# A minibinder against 8-oxo-dGTP diphosphatase

The target was 8-oxo-dGTP diphosphatase from a Planctomycetaceae bacterium.

Target sequence: MTKPTKIAIAVVKNGDRFLVGQRSQDQVLAGFWEFPGGKIEAGESDLEAAVRECFEETGVTVAAVGRYLTVEHSYKHGDLQLSFIACEPQTTSCALNQPFCWVDREQLAELAFPEANTAIVEQLRSQRDIVRPIRE

Starting binder: GEGEPFVLSDEDFKLLYRAHYDYHPKIDVTFEQLKKLGEKYKHSSEFRKLVERAKTDKKAQKELADLIMEFLDEQ

Modelled complex:
């Protein structure tokens, strides 16, 4: 029996800019871009995980405001679930941990993201901010 | 009988790591884990063919990423 692996991704929007980072120190992955995020821990919601991982990785304190989408991937003896959580910064004046920076929406489609991020990048590129609100 | 064992090259390890990251970017994998995976499949002609196909074929890269996830779940 296998348990699904659940990941929360913080899609942090500030105006028309998004919080992403370009990997530069990993020779194999250099040049790829990423959103903050990580595994959802026991007793933690996807919203809480997105907020926690965002702060841990980028130094930015955010509020989760909804869910963009979920990507599910099944393989022979397991499942992966990535939840893309809509977040807003609670302050805009904090120092960012490298390599994270604010990137204009228009530029997102020009960046190299992992295949797992194709759906969210396409949604953001289309300027369709369809976010499922929290408990409405 | 089995054929000659397949030994992953440095470039093969980079391919595995890259394929894994491409589909499972928030799930860590280590060199030691990939080395153990290589040992598990060193006599698998299917694995050898998959790694070779993954050098140029995105569908094979996804299959390789899935295989790595299966292996990680077994650990």

All structures and binding outcomes described here came from computation, and none was measured.

## Helices 1 and 4

Trial 1 combined Y21F, D22N and E70D, which the model said likely enhanced binding. In helix 1, F21 lay against target R23, L29, F32 and P114, just as the tyrosine had, and N22 kept the backbone hydrogen bonds to target E115 and A116. In helix 4, D70 stayed against target Y75, K76 and H77, though with less hydrogen bonding. Removing an acid beside E115 may have helped, but no edit was isolated. This design became the template, the best so far and the base for further edits.

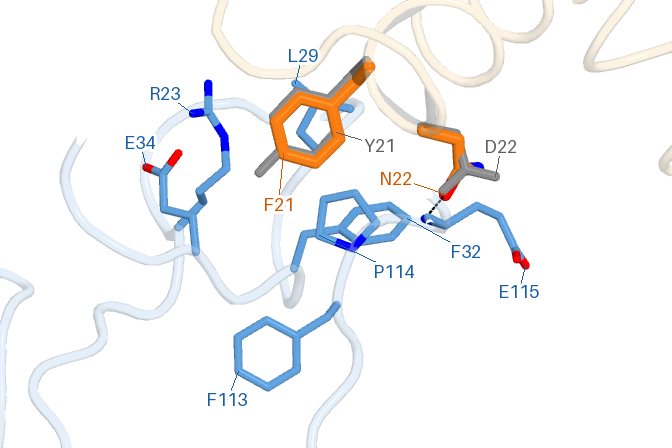
Y21F and D22N near target L29, F32, P114 and E115, with old side chains gray, new ones orange and target residues blue. Dashes in these pictures mark polar contacts in a single prediction; the text goes by what most predictions agree on, which may be fewer bonds.

Trial 2, R18I in helix 1, brought no real predicted change from the template. The arginine had touched target V28 and hydrogen-bonded to its backbone; isoleucine kept only the packing. That bond seemed dispensable, and the template stayed.

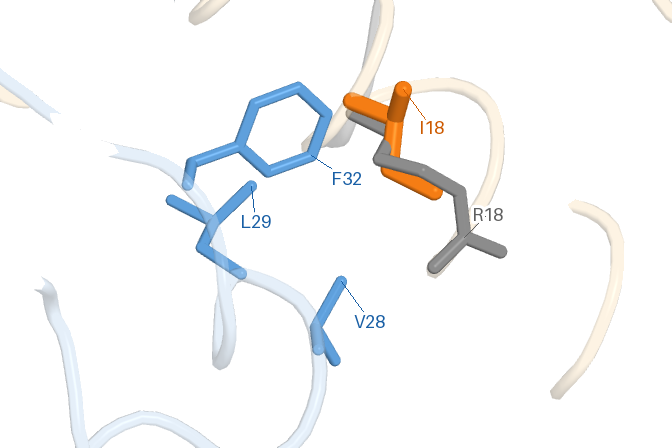
R18I beside target V28, L29 and F32.

For trial 3, D70A, the model returned severely impaired binding. The aspartate had rested against target Y75, K76 and H77 and accepted a hydrogen bond from the H77 backbone. With alanine, the binder could not be placed reliably, suggesting that this carboxylate anchored helix 4.

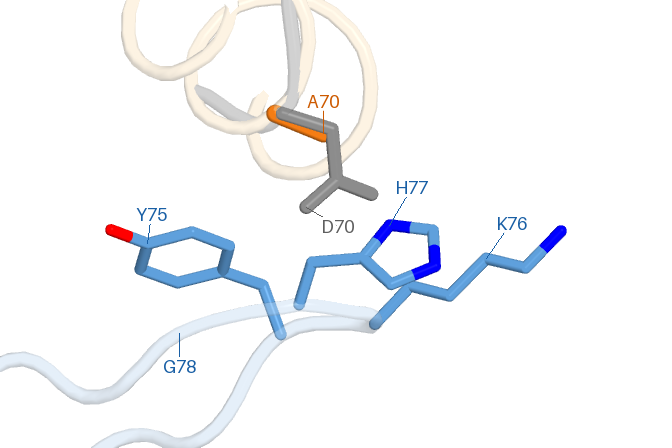
D70A near target Y75, K76 and H77, overlaid on the template's pose.

Trial 4 paired F21Y with D70Q and, put simply, the binder was predicted to stick far less tightly. Again no dependable pose emerged. Tyrosine 21 had been accommodated in the starting design, so suspicion fell on position 70, where glutamine lacked the charge that aspartate and glutamate shared.

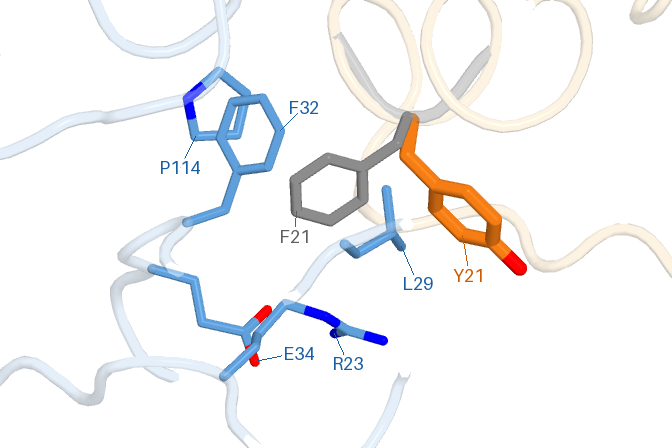
F21Y among target R23, L29, F32 and P114, superimposed on the template's pose.

In trial 5, N22K, K62T and D70L yielded a binder expected to grip much less firmly than the template. K22 reached target F32 but lost the backbone bond to A116, and T62 in helix 4 gave up the lysine's contact with target H73. L70 touched only target H77, without a hydrogen bond. Blame could not be apportioned, but removing the acid at 70 had again accompanied a large loss.

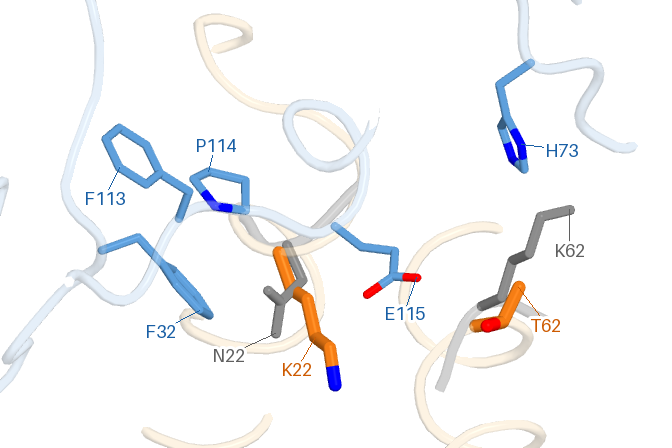
N22K and K62T with target F32, H73 and E115.

## The loop after helix 1 and its surroundings

As a result of H24F in trial 6, predicted affinity rose. The histidine, in the binder's loop, had only grazed target H73 and L80, whereas phenylalanine packed against both and against Y75. A larger, nonpolar ring probably covered this aromatic and aliphatic strand surface better. Binder K26 also gained a salt bridge to target E57. This design became the template.

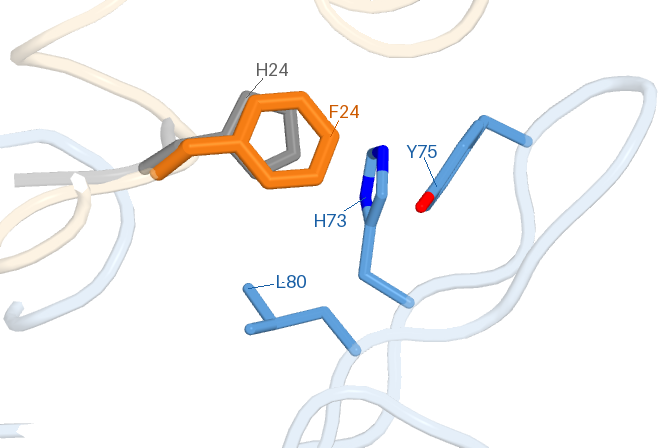
H24F facing target H73, Y75 and L80.

According to the model, Y17T in trial 7 likely diminished binding. Threonine in helix 1 still touched target V28, as tyrosine had, but binder K14 lost that residue while R18 picked up target L29. These small shifts did not clearly explain the decline, and the edit was dropped.

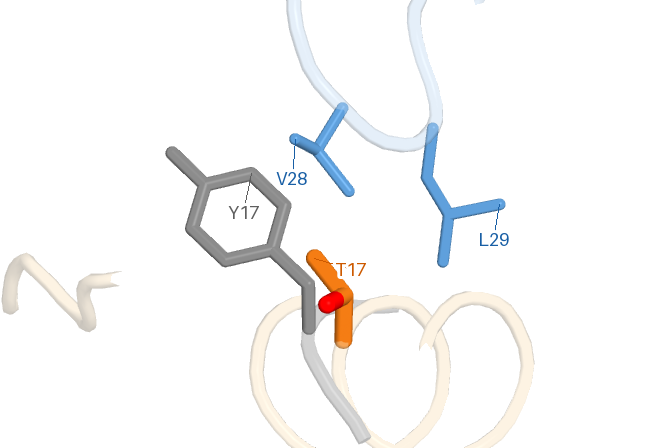
Y17T next to target V28 and L29.

Trial 8 made R18Q, Y23L and K58Y, and came out about level with the template in predicted binding. Q18 packed against target V28 and bonded to its backbone, where arginine had made only glancing contact. L23, at the end of helix 1, largely lost the tyrosine's packing on target H73 and E115. In helix 4, Y58 replaced a salt bridge to E115 with a hydrogen bond and packing. Gains and losses may have cancelled, and none of the edits was kept.

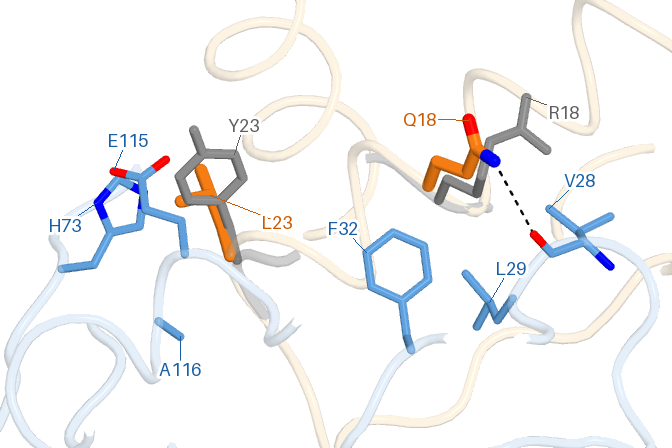
Y23L and R18Q with target V28, H73 and E115.

The model's answer for trial 9, K26H, was essentially unaltered binding. The loop lysine had lain along target I7, I9, G37 and G38, bonded to the F35 backbone and formed salt bridges with E34 and E57. Histidine lost the salt bridges but kept the rest, adding contact with P36 and a bond to the G37 backbone. These apparently made up for the charge pairing, and the template retained lysine.

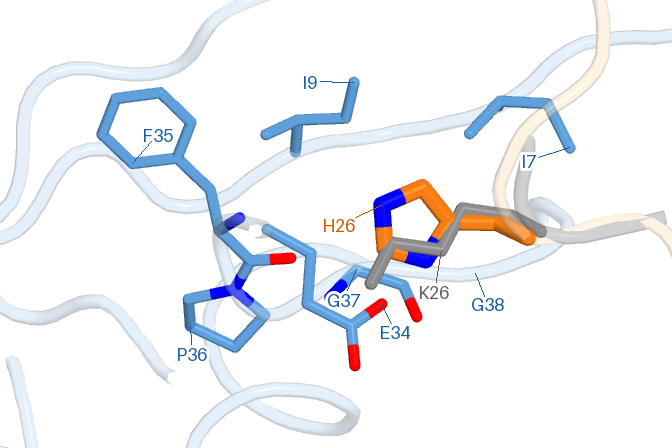
K26H among target I7, I9, E34, F35 and G37.

In plain terms, F24E with D73L in trial 10 made the binder stick less tightly in the prediction. E24 hydrogen-bonded to target H73 and Y75 instead of packing against them, though it still touched L80. L73 in helix 4 lost the aspartate's hydrogen bond to target Y75 while spreading onto H77 and G78. Burying a charge where the ring had been could have been costly, as could losing that bond. Both edits were discarded.

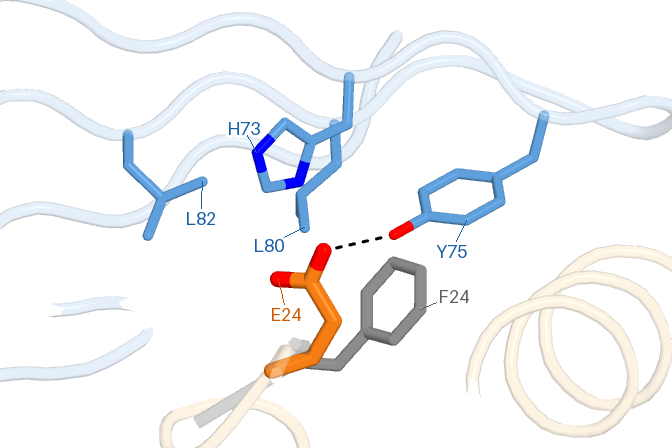
F24E against target H73, Y75 and L80.

## The face of helix 1

Trial 11 joined Y17T and R18I, giving a binder computed to grip more firmly than the template. T17 touched target L29 as well as V28, and I18 settled against V28 and F32, which arginine had merely brushed. Alone, Y17T had been unfavorable, and R18I had been neutral on an earlier template. The two compact side chains may therefore have fitted this hydrophobic patch better as a pair. This design became the template.

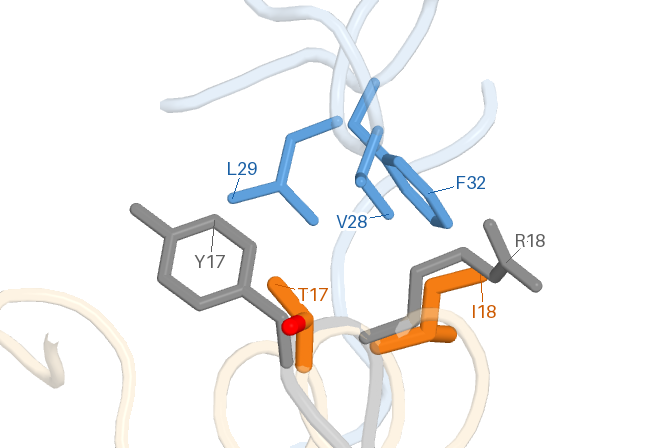
R18I and Y17T beside target V28, L29 and F32.

With F21L and N22R in trial 12, much of the predicted affinity was lost. Leucine kept target R23 and F32 but no longer reached L29 or P114. R22 preserved the backbone-to-backbone bonds, yet lost the asparagine's other contacts with target E115. Binder T17 and I18 also came away from target V28, so the pair of edits seemed to loosen this whole face.

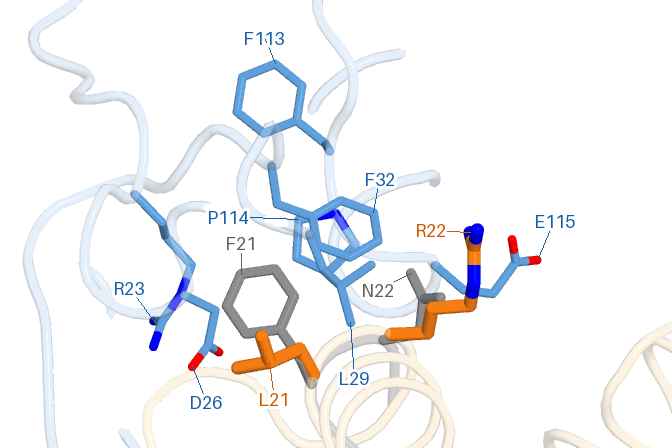
N22R and F21L near target R23, L29, F32, P114 and E115.

## Around target Y75 and E115

From what the model said, F24K, M69P and D73L in trial 13 likely weakened binding drastically. All three original residues had contacted target Y75, and the variant had no credible pose. Lysine put a charge in place of the loop's aromatic ring, proline could have distorted helix 4, and leucine could not hydrogen-bond. Any of these might have been responsible.

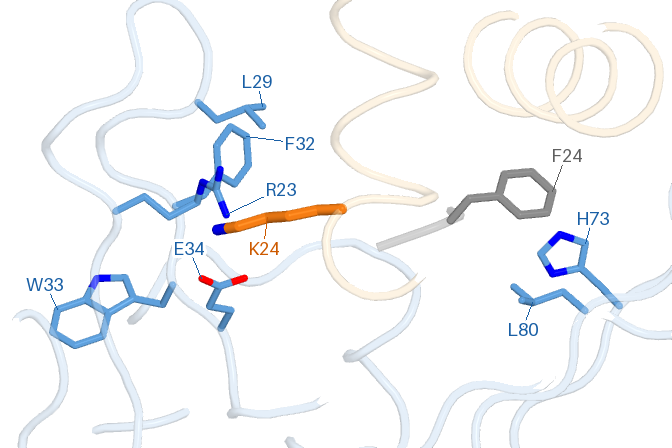
F24K with target H73 and L80 among the residues drawn, laid onto the template's pose.

Trial 14, Y23N with K58N, was a large predicted regression from the template. N23 lost the tyrosine's packing against target H73 and E115, while N58 offered E115 a hydrogen bond in place of a salt bridge. Trial 8 had tolerated changes at both positions, but with larger side chains that perhaps kept E115 better covered.

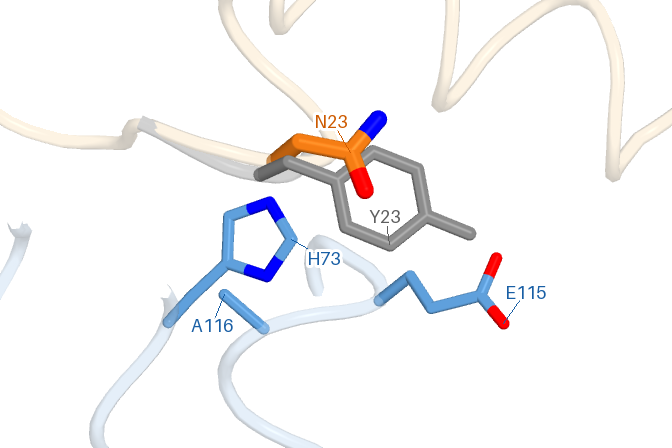
Y23N near target H73, E115 and A116.

For K58E in trial 15, the model reported sharply impaired binding. The lysine's salt bridge with target E115 gave way to two acids in close proximity, and the binder's loop residue P25 lost contact with target P114. Since neutral tyrosine had been tolerated in trial 8, repulsion was a likelier cause than the missing salt bridge alone.

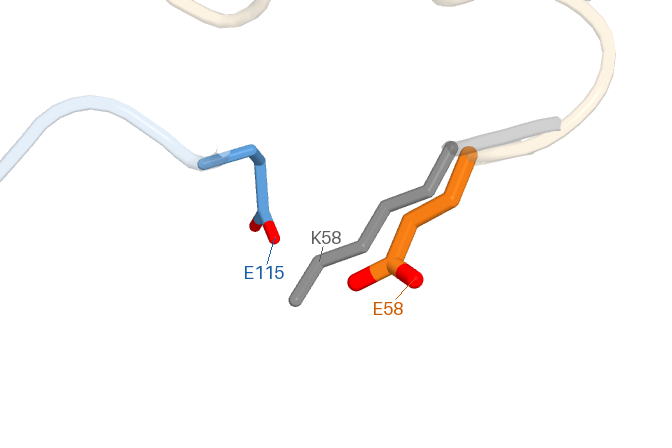
K58E opposite target E115.

Put simply, M69V in trial 16 left the binder sticking far less tightly in the model. Valine still touched target Y75, as methionine had, but binder D73 stopped packing against that ring, and K14 and I18 lost target V28. A short, β-branched residue, poorly suited to a helix, may have shifted the binder's seating, although the contacts only partly explained so large a drop.

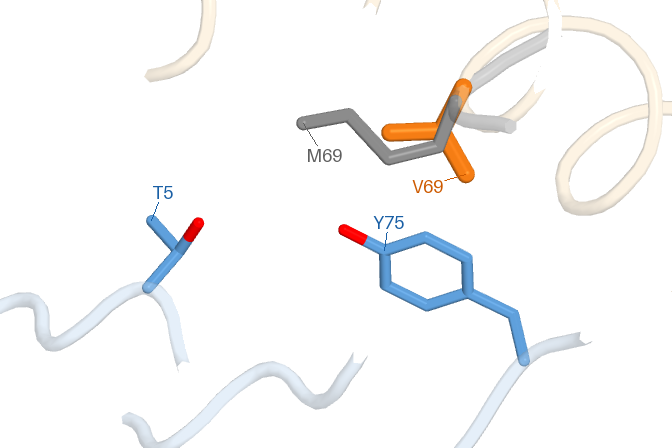
M69V with target T5 and Y75.

## What the target wants from a binder

The best design came from trial 11 and carried Y17T, R18I, Y21F, D22N, H24F and E70D. Its interface was modelled with confidence, and its predicted binding was far better than that of the starting design.

Final binder: GEGEPFVLSDEDFKLLTIAHFNYFPKIDVTFEQLKKLGEKYKHSSEFRKLVERAKTDKKAQKELADLIMDFLDEQ

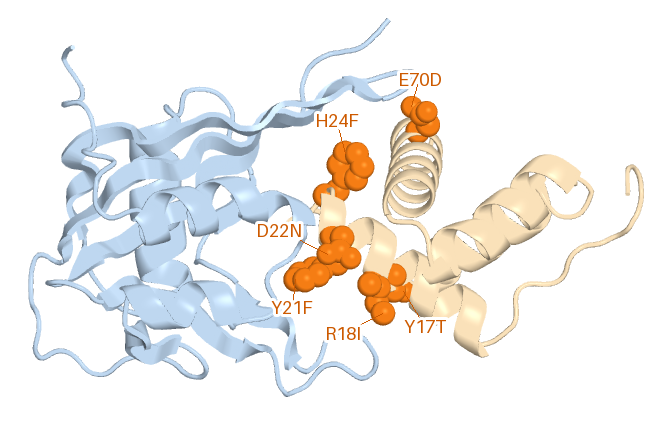
The final complex, with the target pale blue, the binder pale orange and side chains that differ from the start as orange spheres.

Along helix 1, the predictions favored close hydrophobic packing on target V28, L29, F32 and P114, supplied by an aromatic ring at binder position 21 and by threonine and isoleucine together at 17 and 18. Asparagine at 22 accompanied backbone pairing with target E115 and A116. In the loop, they favored phenylalanine at 24 against target H73, Y75 and L80, and accepted lysine or histidine at 26, beside the target's F35 backbone.

On helix 4, they favored an acid at 70 by the target's K76–H77 loop, with methionine at 69 and aspartate at 73 against target Y75. Position 58 suited a long hydrogen-bond donor, such as lysine, facing target E115.

The clearest things to avoid were alanine at 70, an acid at 58, valine at 69, and threonine at 17 while arginine remained at 18. Other neutral residues at 70, charges at 24, leucine at 21 or 73, long basic residues at 22, and asparagines at 23 and 58 were also disfavored, though only in combinations that left their individual effects uncertain.